# Designing a minibinder against D-alanyl-D-alanine dipeptidase

The target is D-alanyl-D-alanine dipeptidase from Micromonosporaceae.

Target sequence: MILLSDPRVAAVPSADDGDPLLDLRELPELWLDGRAADPAGAYARLRAGVVDRLLAAQRALPNGMRLLVVEGYRPYQAQLAIFTGYRDELRRRHPDWSPERLHRETTKFVSPVEVAPHSTGGAVDLTLCTDDGVELDLGTVIDATPEDSDDACFTDAPTISATARRHRQIMVDALGGAGMVNYPTEWWHWSYGDRYWALMTGAPHTRYGPVDLAAARSEPVPAER

Starting binder sequence: MLKMKEISEGIYKIEIDGLTAIFDAKEKRFLERPNLKRLDKALYFYYEEQGELDEFYDFFFLR

Backbone model:
């Protein structure tokens, strides 16, 4: 199991090909849940190459199932707040952990900011639902922590029900078959073109680097008077 | 909209984006937090939009 805290992840050379951030709120082919909505609409934004792979994965799902996207792009400073908040909570629960252990355990749930996959537009948190919009059982809710779930949020956790195992395997086959990689401590987290993807696939560098939401626009902004 | 109310000495009830939390400002810890990623992100965007990120980090985080 390779964690985002592994120095090999940070060592992957970062490049960005300028692939635009699309807005899933304008793409009815992919369903978007509102639970992680933010006023900037960041949660709805994903690189076009990720959108293509999600569409391919959706076509590979069994009849009656759909992907349900929860969160795409996350600004760097939002990632920093989430990381710091979780690290501080773990520090209080485990005051005897070394700084190295605290960092490693934190990154099972929240990526360190220097390699943050969501801040590239290359990572997405998602689940499965029915054609009626009923969310399927994946064994935990999205964002279940390792601490609170007794590691049931790990993709290969042995402790989940047979039904949840089957649903996770459906996601693994569809998203993996579309060329995405899973973060193994978070069954819902999948990426393409970021550092983790590059390390796991043997790519020589990333396709996507860190991006600001405004700077990633693919269309000219009209002049304002 | 953020609503924040001191309900006892140093203990705040926080309501934002349909989430409700209880925060101990003396200990800098949540006594009740429904979803860490959703709550912390909602607070981040609120304070960022106000230009008050220093206040956000000073109030909610350990130093």
């Amino acid at each position: 199991m390779i964690l985002l805290s592994d120095p090999r992840v940070a060592a992957v050379p970062s490049a960005d090909d300028g692939d635009p951030l699309l807005d899933l709120r304008e793409l009815p082919e992919l369903w978007l849940d509102g639970r992680a909505a933010d006023p900037a609409g960041a949660y709805a934004r994903l690189r076009a190459g990720v959108v293509d792979r999600l569409l391919a994965a959706q076509r590979a799902l069994p009849n009656g199932m759909r992907l349900l996207v929860v969160e795409g792009y996350r600004p760097y400073q939002a990632q920093l707040a989430i990381f710091t908040g979780y690290r501080d909570e773990l520090r209080r629960r485990h005051p005897d952990w070394s700084p190295e252990r605290l960092h490693r355990e934190t990154t099972k749930f929240v990526s360190p900011v220097e390699v943050a996959p969501h801040s590239t537009g290359g990572a997405v948190d998602l689940t499965l639902c029915t054609d009626d919009g009923v969310e399927l059982d994946l064994g935990t809710v999205i964002d279940a922590t390792p601490e609170d779930s007794d590691d049931a949020c790990f993709t290969d956790a042995p402790t989940i029900s047979a039904t949840a195992r089957r649903h996770r395997q459906i996601m693994v086959d569809a998203l993996g078959g579309a060329g995405m990689v899973n973060y193994p401590t978070e069954w819902w987290h999948w990426s393409y073109g970021d550092r983790y993807w590059a390390l796991m696939t043997g790519a020589p560098h990333t396709r996507y680097g860190p991006v600001d939401l405004a700077a990633a626009r693919s269309e000219p902004v009209p002049a304002e008077r | 909209m953020l609503k924040m109310k001191e309900i006892s000495e140093g203990i705040y009830k926080i309501e934002i984006d349909g989430l409700t939390a209880i925060f101990d400002a003396k200990e800098k810890r949540f006594l009740e937090r429904p979803n860490l990623k959703r709550l912390d992100k909602a607070l981040y965007f609120y304070y960022e939009e106000q230009g008050e990120l220093d206040e956000f980090y000073d109030f909610f985080f350990l130093r």

All structures and binding outcomes here are computed predictions, not experimental measurements.

1. What happens with R33Y, which replaces a binder loop arginine that forms a salt bridge with target E89? The modelled interaction gets stronger, and this design becomes the current lead. Y33 lies against target E89 and hydrogen bonds to both E89 and R93. A neutral hydroxyl probably suits this helix, with its neighbouring opposite charges, better than another positive group does.

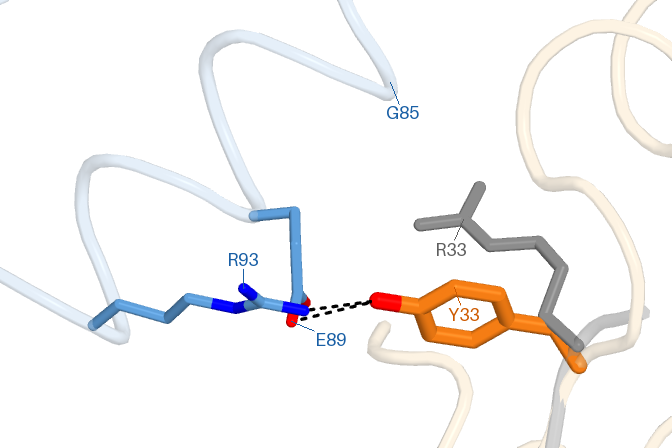
R33Y beside target G85, E89 and R93, with the old side chain in gray, the new one in orange and target residues in blue. Dashes in these pictures mark polar contacts in a single prediction; a bond that most other predictions lack is treated as absent in the text.

2. Binder F61, in the C-terminal loop, rests on target A81 and T84. How does F61I fare? It is predicted to bind worse, so F61 stays. Isoleucine only grazes target T84, suggesting that it lacks the ring's reach across this helix surface.

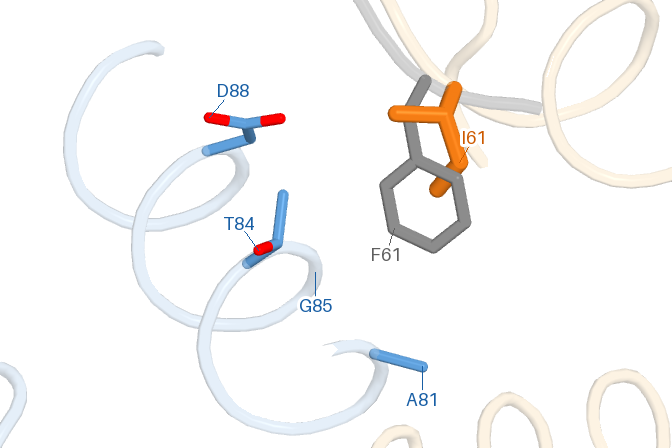
F61I with target A81, T84, G85 and D88.

3. What about R29Q+L36Y+F56I+F61N? Binder R29 lies against the like-charged target R92, L36 against target E89, F56 against target A81, and F61 against target A81 and T84. Predicted binding is much weaker, and the set is dropped. Binder Y36 gains a hydrogen bond to target R93, but the binder shifts, its Y33 loses its hydrogen bonds, and its I56 and N61 scarcely reach the target. Both the missing rings and competition for target R93 could contribute.

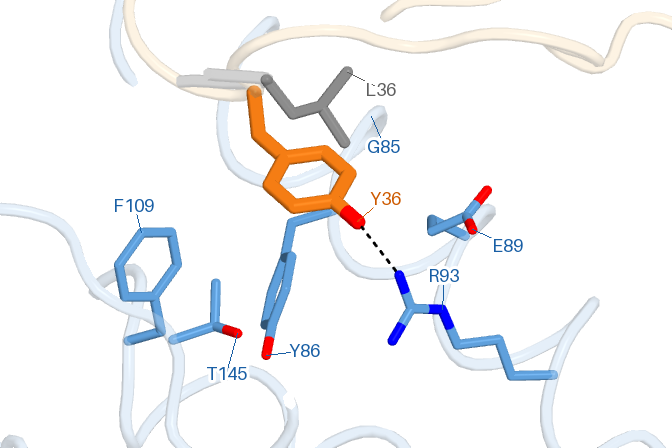
L36Y with target G85, Y86, E89, R93, F109 and T145.

4. Binder S8, on the first strand, makes no lasting contact with the target. What does S8E do? The substitution is predicted to be about neutral, and the current lead is unchanged. The glutamate finds no partner either. Binder K37 gains a salt bridge to target D125, without evident benefit.

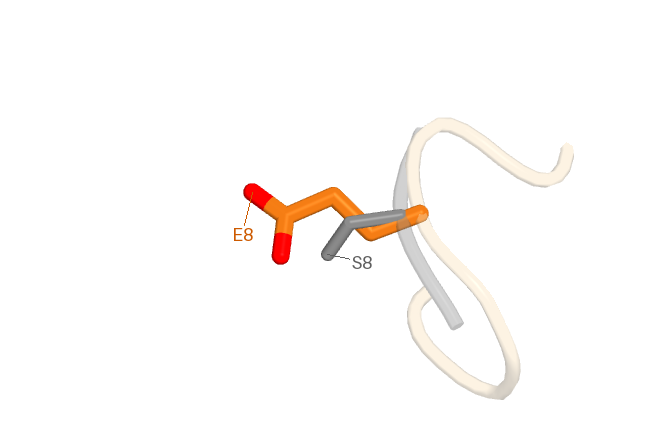
S8E, with no target residue close enough to draw.

5. Binder K37, on the first helix, touches target I82 and F109 and pairs with target D143, close to target R74. What follows from K37D? Predicted affinity is far lower, and lysine is retained. The variant cannot be placed reliably on the target. Aspartate probably turns the attraction to target D143 into repulsion, while also removing the long carbon chain that meets the hydrophobic residues.

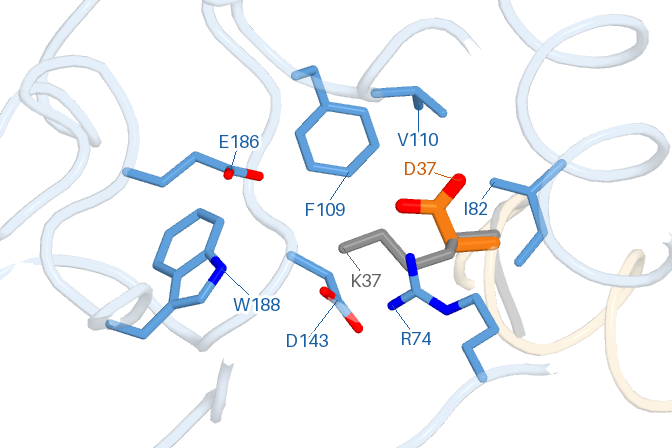
K37D laid onto the earlier design's pose, with target R74, I82, F109, V110, D143, E186 and W188.

6. Further along that helix, binder E48 has no stable partner on the target. What does E48A do? Predicted binding is stronger, and the current lead now carries R33Y+E48A. Alanine makes no lasting contact either, so the contacts do not explain the gain. Its preference for helices is one possible cause.

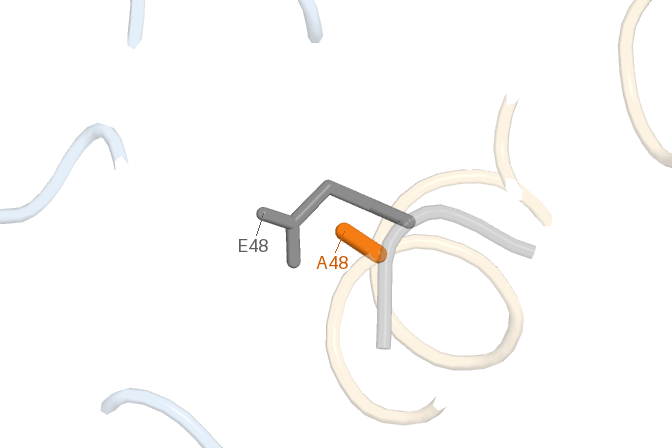
E48A, with no target residue close enough to draw.

7. How does F61I fare in this background, where binder F61 touches P222 and R225 of the target's tail as well as target A81 and T84? The modelled interaction gets much weaker, and F61 is kept. Isoleucine again only brushes target T84, and a new salt bridge from binder R29 to target E89 does not compensate. The broad ring appears to matter in both backgrounds.

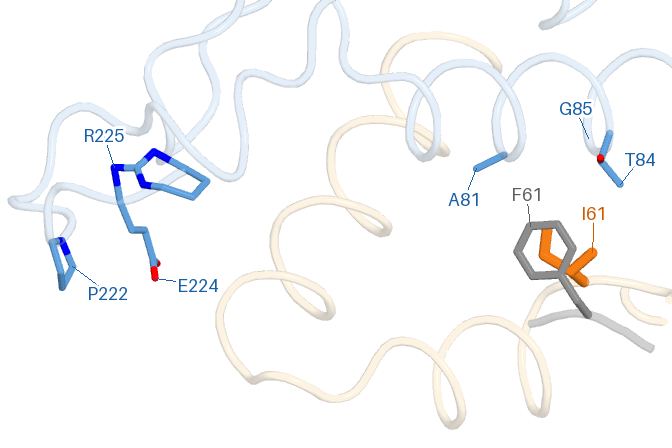
F61I with target A81, T84, G85, P222, E224 and R225.

8. Binder D40, on the first helix, forms a salt bridge with target R225. What is the effect of D40M? It is predicted to be deleterious and is not carried forward. Methionine settles against target I82, but the salt bridge is gone, and binder N35 moves its hydrogen bond from the side chain of target D143 to the backbone. The hydrophobic contact apparently does not repay these changes.

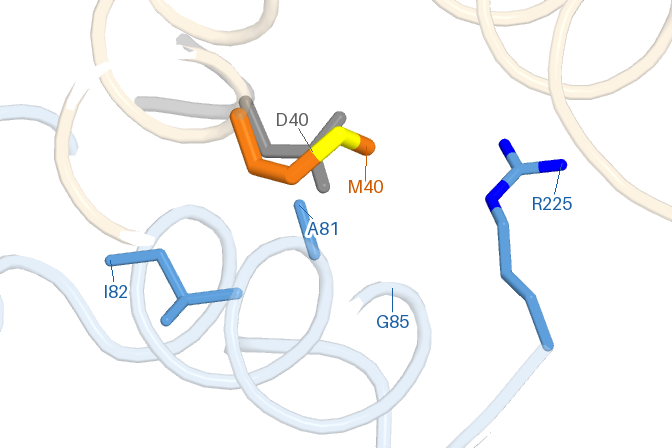
D40M with target A81, I82, G85 and R225.

9. What would you expect of R29K+Y44N+F45Y+F60G? Binder R29 touches target R92, Y44 lies on target Q77 and A78, and F45 covers target D38, P39, A40, A42, P75 and A78. The backbone of binder F60 hydrogen bonds to target R225. The variant is predicted to bind far worse and is set aside. No dependable arrangement of the complex emerges. Disturbing the binder's aromatic pair at 44 and 45 is a plausible cause, though glycine may also loosen its second helix.

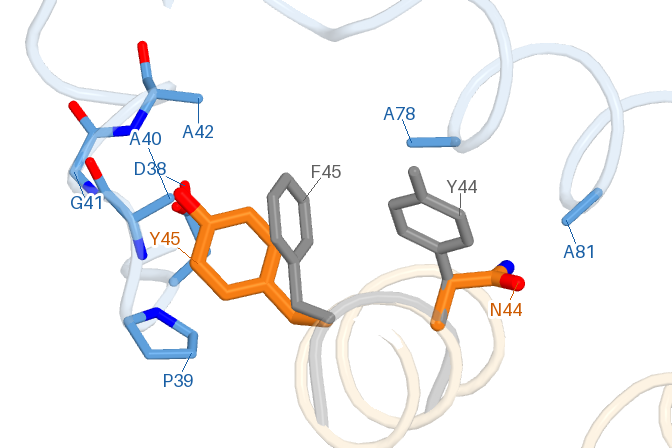
F45Y and Y44N laid onto the earlier design's pose, with target D38, P39, A40, G41, A42, A78 and A81.

10. Binder Y33 hydrogen bonds to target E89 and R93. With E48A in place, what does the reversal Y33R do? Predicted affinity is much lower, so tyrosine stays. Arginine restores the salt bridge to target E89 but gives up the bond to R93. Binder L36 moves from target E89 to Y86, and binder K41 fits less closely against target E71 and I82. As in step 1, tyrosine seems to help seat the adjoining helix.

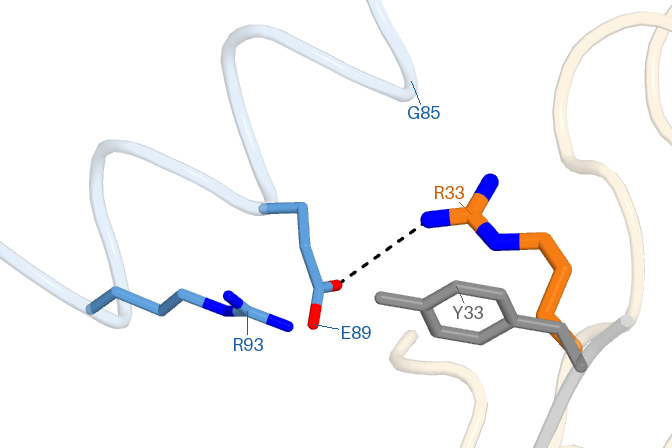
Y33R with target G85, E89 and R93.

11. How about D17S+F45N+Y57R+F60Y? Binder D17, in a loop, skims target A37, while F45 covers the patch around target P39 and P75. On the binder's second helix, Y57 hydrogen bonds to target Q77 and touches target P222, and the F60 backbone bonds to target R225. Predicted binding is far weaker, and the current lead stands. The binder's position becomes uncertain. Losing the broad nonpolar contact of binder F45 is a likely contributor, but this step cannot isolate it.

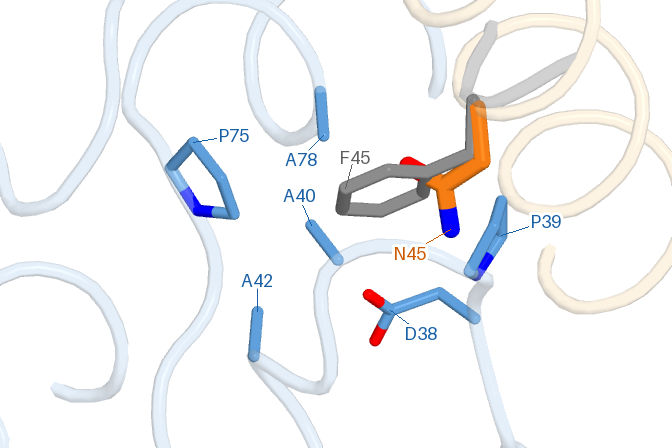
F45N laid onto the earlier design's pose, with target D38, P39, A40, A42, P75 and A78.

12. Binder R29, on the fourth strand, lies against target R92, placing positive charges side by side. What does R29E bring? The modelled interaction gets weaker, and R29 remains. Glutamate does form a salt bridge with target R92. Elsewhere, however, binder N35 loses its hydrogen bond to target D143, and binder R38 comes near the like-charged target R35. These changes may outweigh the local charge match.

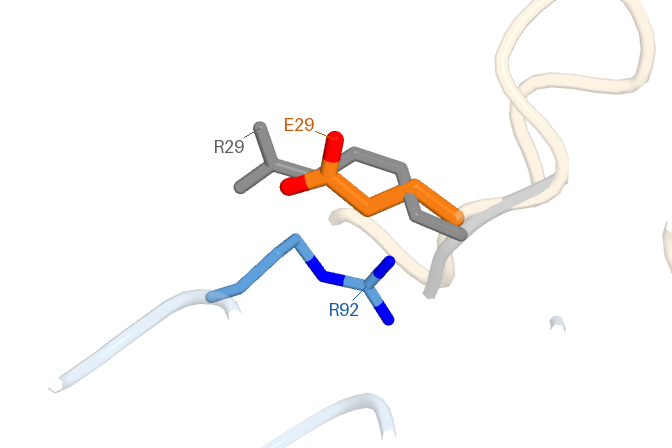
R29E with target R92.

13. What comes of I22Y+D40Y+F45Y+F61L? Binder I22, on the third strand, has no regular target contact, and D40 pairs with target R225. Binder F45 covers the target's P39 patch, and F61 meets target A81, T84 and the tail. The combination is predicted to bind worse and is not kept. Binder Y40 reaches target I82 and G85, but Y45 loses target A40, A42 and A78, and L61 retains only target T84. Binder Y33 also lets go of target E89. These losses may explain the result, though no single substitution can be blamed.

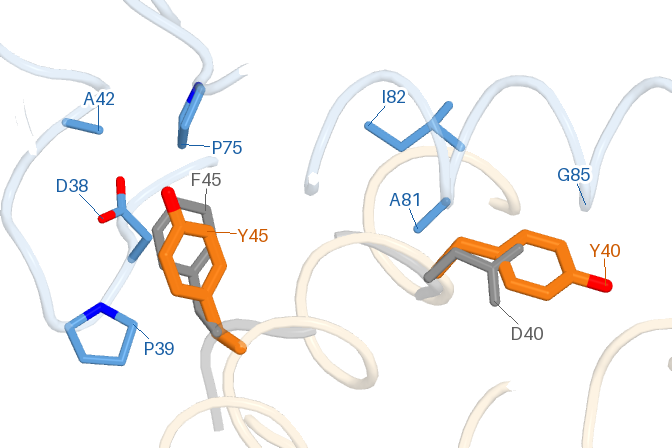
F45Y and D40Y with target D38, P39, A42, P75, A81, I82 and G85.

14. Where does L36Y+Y44F+E49S+E52M take the design? Binder L36 touches target E89, Y44 target Q77 and A78, and E49 target P39, while E52 on the second helix has no lasting partner. Predicted affinity is far lower, leaving the current lead in place. Binder F44 preserves the ring's contacts, but S49 loses target P39. As in step 3, binder Y36 bonds to target R93, the binder shifts, and its Y33 loses its hydrogen bonds. The repetition suggests that these tyrosines compete for one site, although L36Y is not isolated in either step.

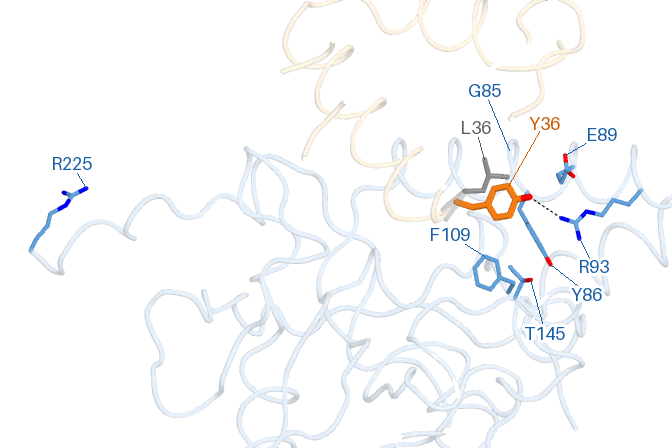
L36Y with target G85, Y86, E89, R93, F109, T145 and R225.

15. The binder's C-terminal R63 makes glancing contact with target P220. What does R63W do? It is predicted to be deleterious, and arginine stays. Tryptophan finds no stable place on the target, while binder Y57 gains a hydrogen bond to the backbone of target Q77. The contacts offer no clear reason for the decline.

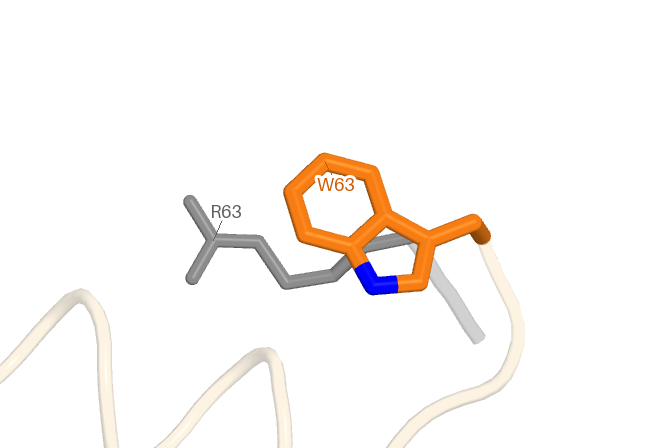
R63W with the old binder laid onto the new pose and no target residue close enough to draw.

16. What would you expect of S8E+P34K+E52R+Y57F? Binder S8, P34 and E52 have no lasting target contacts, while Y57 hydrogen bonds to target Q77 and touches target P222. Predicted affinity is higher, and all four substitutions join the current lead. Binder F57 now rests on target A81, and binder E49 gains contact with target A40. The other new side chains stay free of the target. A nonpolar ring on alanine is a plausible benefit, but the credit belongs to the set, and S8E alone was about neutral in step 4.

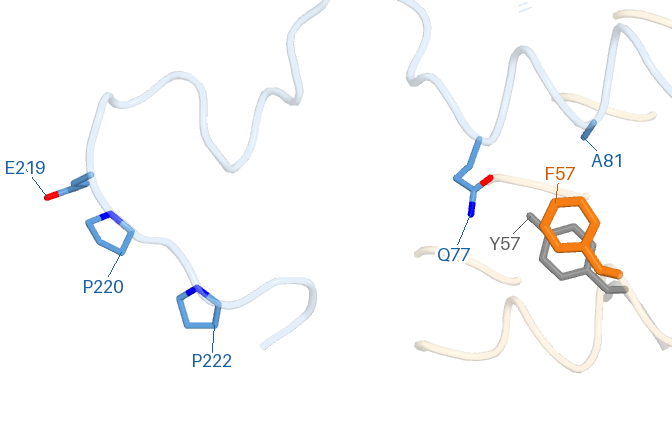
Y57F with target Q77, A81, E219, P220 and P222.

17. Binder Y44, on the first helix, lies across target Q77 and A78. How does Y44I fare? The modelled interaction gets much weaker, and Y44 is retained. No reliable placement of the binder is found. Since phenylalanine preserved these contacts in step 14, the site probably favors a flat ring. Isoleucine is shorter and branches close to the backbone.

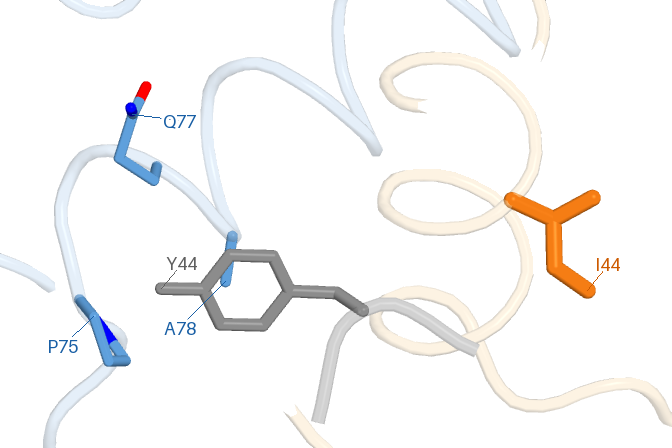
Y44I laid onto the earlier design's pose, with target P75, Q77 and A78.

18. What happens with E8S+R29L+Y33R+N35D? Binder E8 has no stable partner, R29 touches target R92, Y33 bonds to target E89 and R93, and the loop residue N35 bonds to target D143. Predicted binding is weaker, and the set is dropped. Binder L29 still touches target R92 and R33 pairs with target E89, but binder D35 puts a negative charge beside target D143. The binder shifts, and its R38 loses a salt bridge to target E71. Both the repulsion and the lost tyrosine probably contribute.

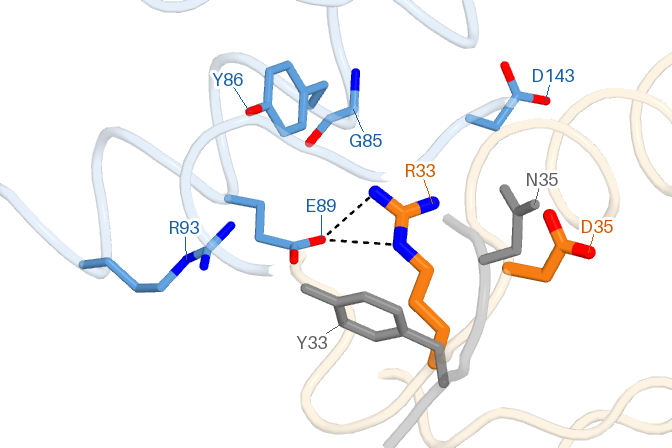
Y33R and N35D with target G85, Y86, E89, R93 and D143.

The best design is the one from step 16. It carries S8E+R33Y+P34K+E48A+E52R+Y57F and is predicted to bind far better than the starting design, with a confidently modelled interface.

Final binder sequence: MLKMKEIEEGIYKIEIDGLTAIFDAKEKRFLEYKNLKRLDKALYFYYAEQGRLDEFFDFFFLR

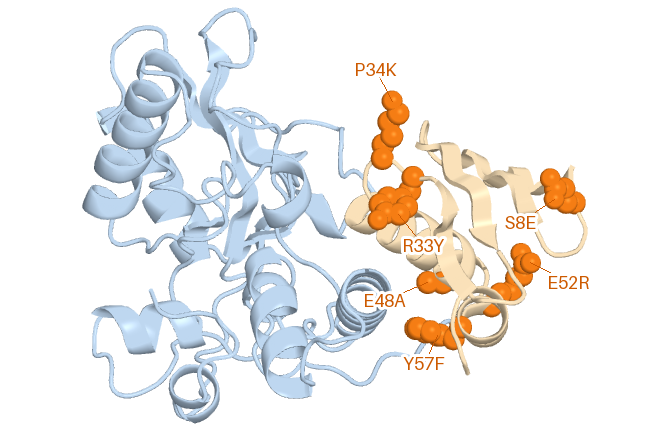
The whole final complex, with the target in pale blue, the binder in pale orange and the side chains that differ from the start as orange spheres.

So what does this target want from a binder? The predictions favor aromatic rings along the target helix that runs through Q77, A78, A81 and T84, supplied by binder Y44, F56, F57 and F61. Single substitutions support this at positions 44 and 61. Binder F45 covers the neighbouring target loops around P39 and P75, though the case for it rests on combined substitutions.

At target E89 and R93, the predictions favor tyrosine at binder position 33, with leucine nearby at 36. The acidic target residues E71, D125 and D143 are met by long, positive side chains at binder K37, R38 and K41, of which only K37 is tested directly, and by a neutral hydrogen bond donor at binder N35. Away from the contacts, alanine is favored over glutamate at binder position 48.

The predictions argue against isoleucine at binder positions 44 and 61, arginine at 33, and negative charge facing target D143, clearly at binder position 37 and probably at 35. Tyrosine at binder position 36 is suspect because it may displace Y33. R29E, D40M and R63W each lower predicted affinity, the first two despite making an attractive new contact, so weigh any local gain against what the rest of the interface gives up.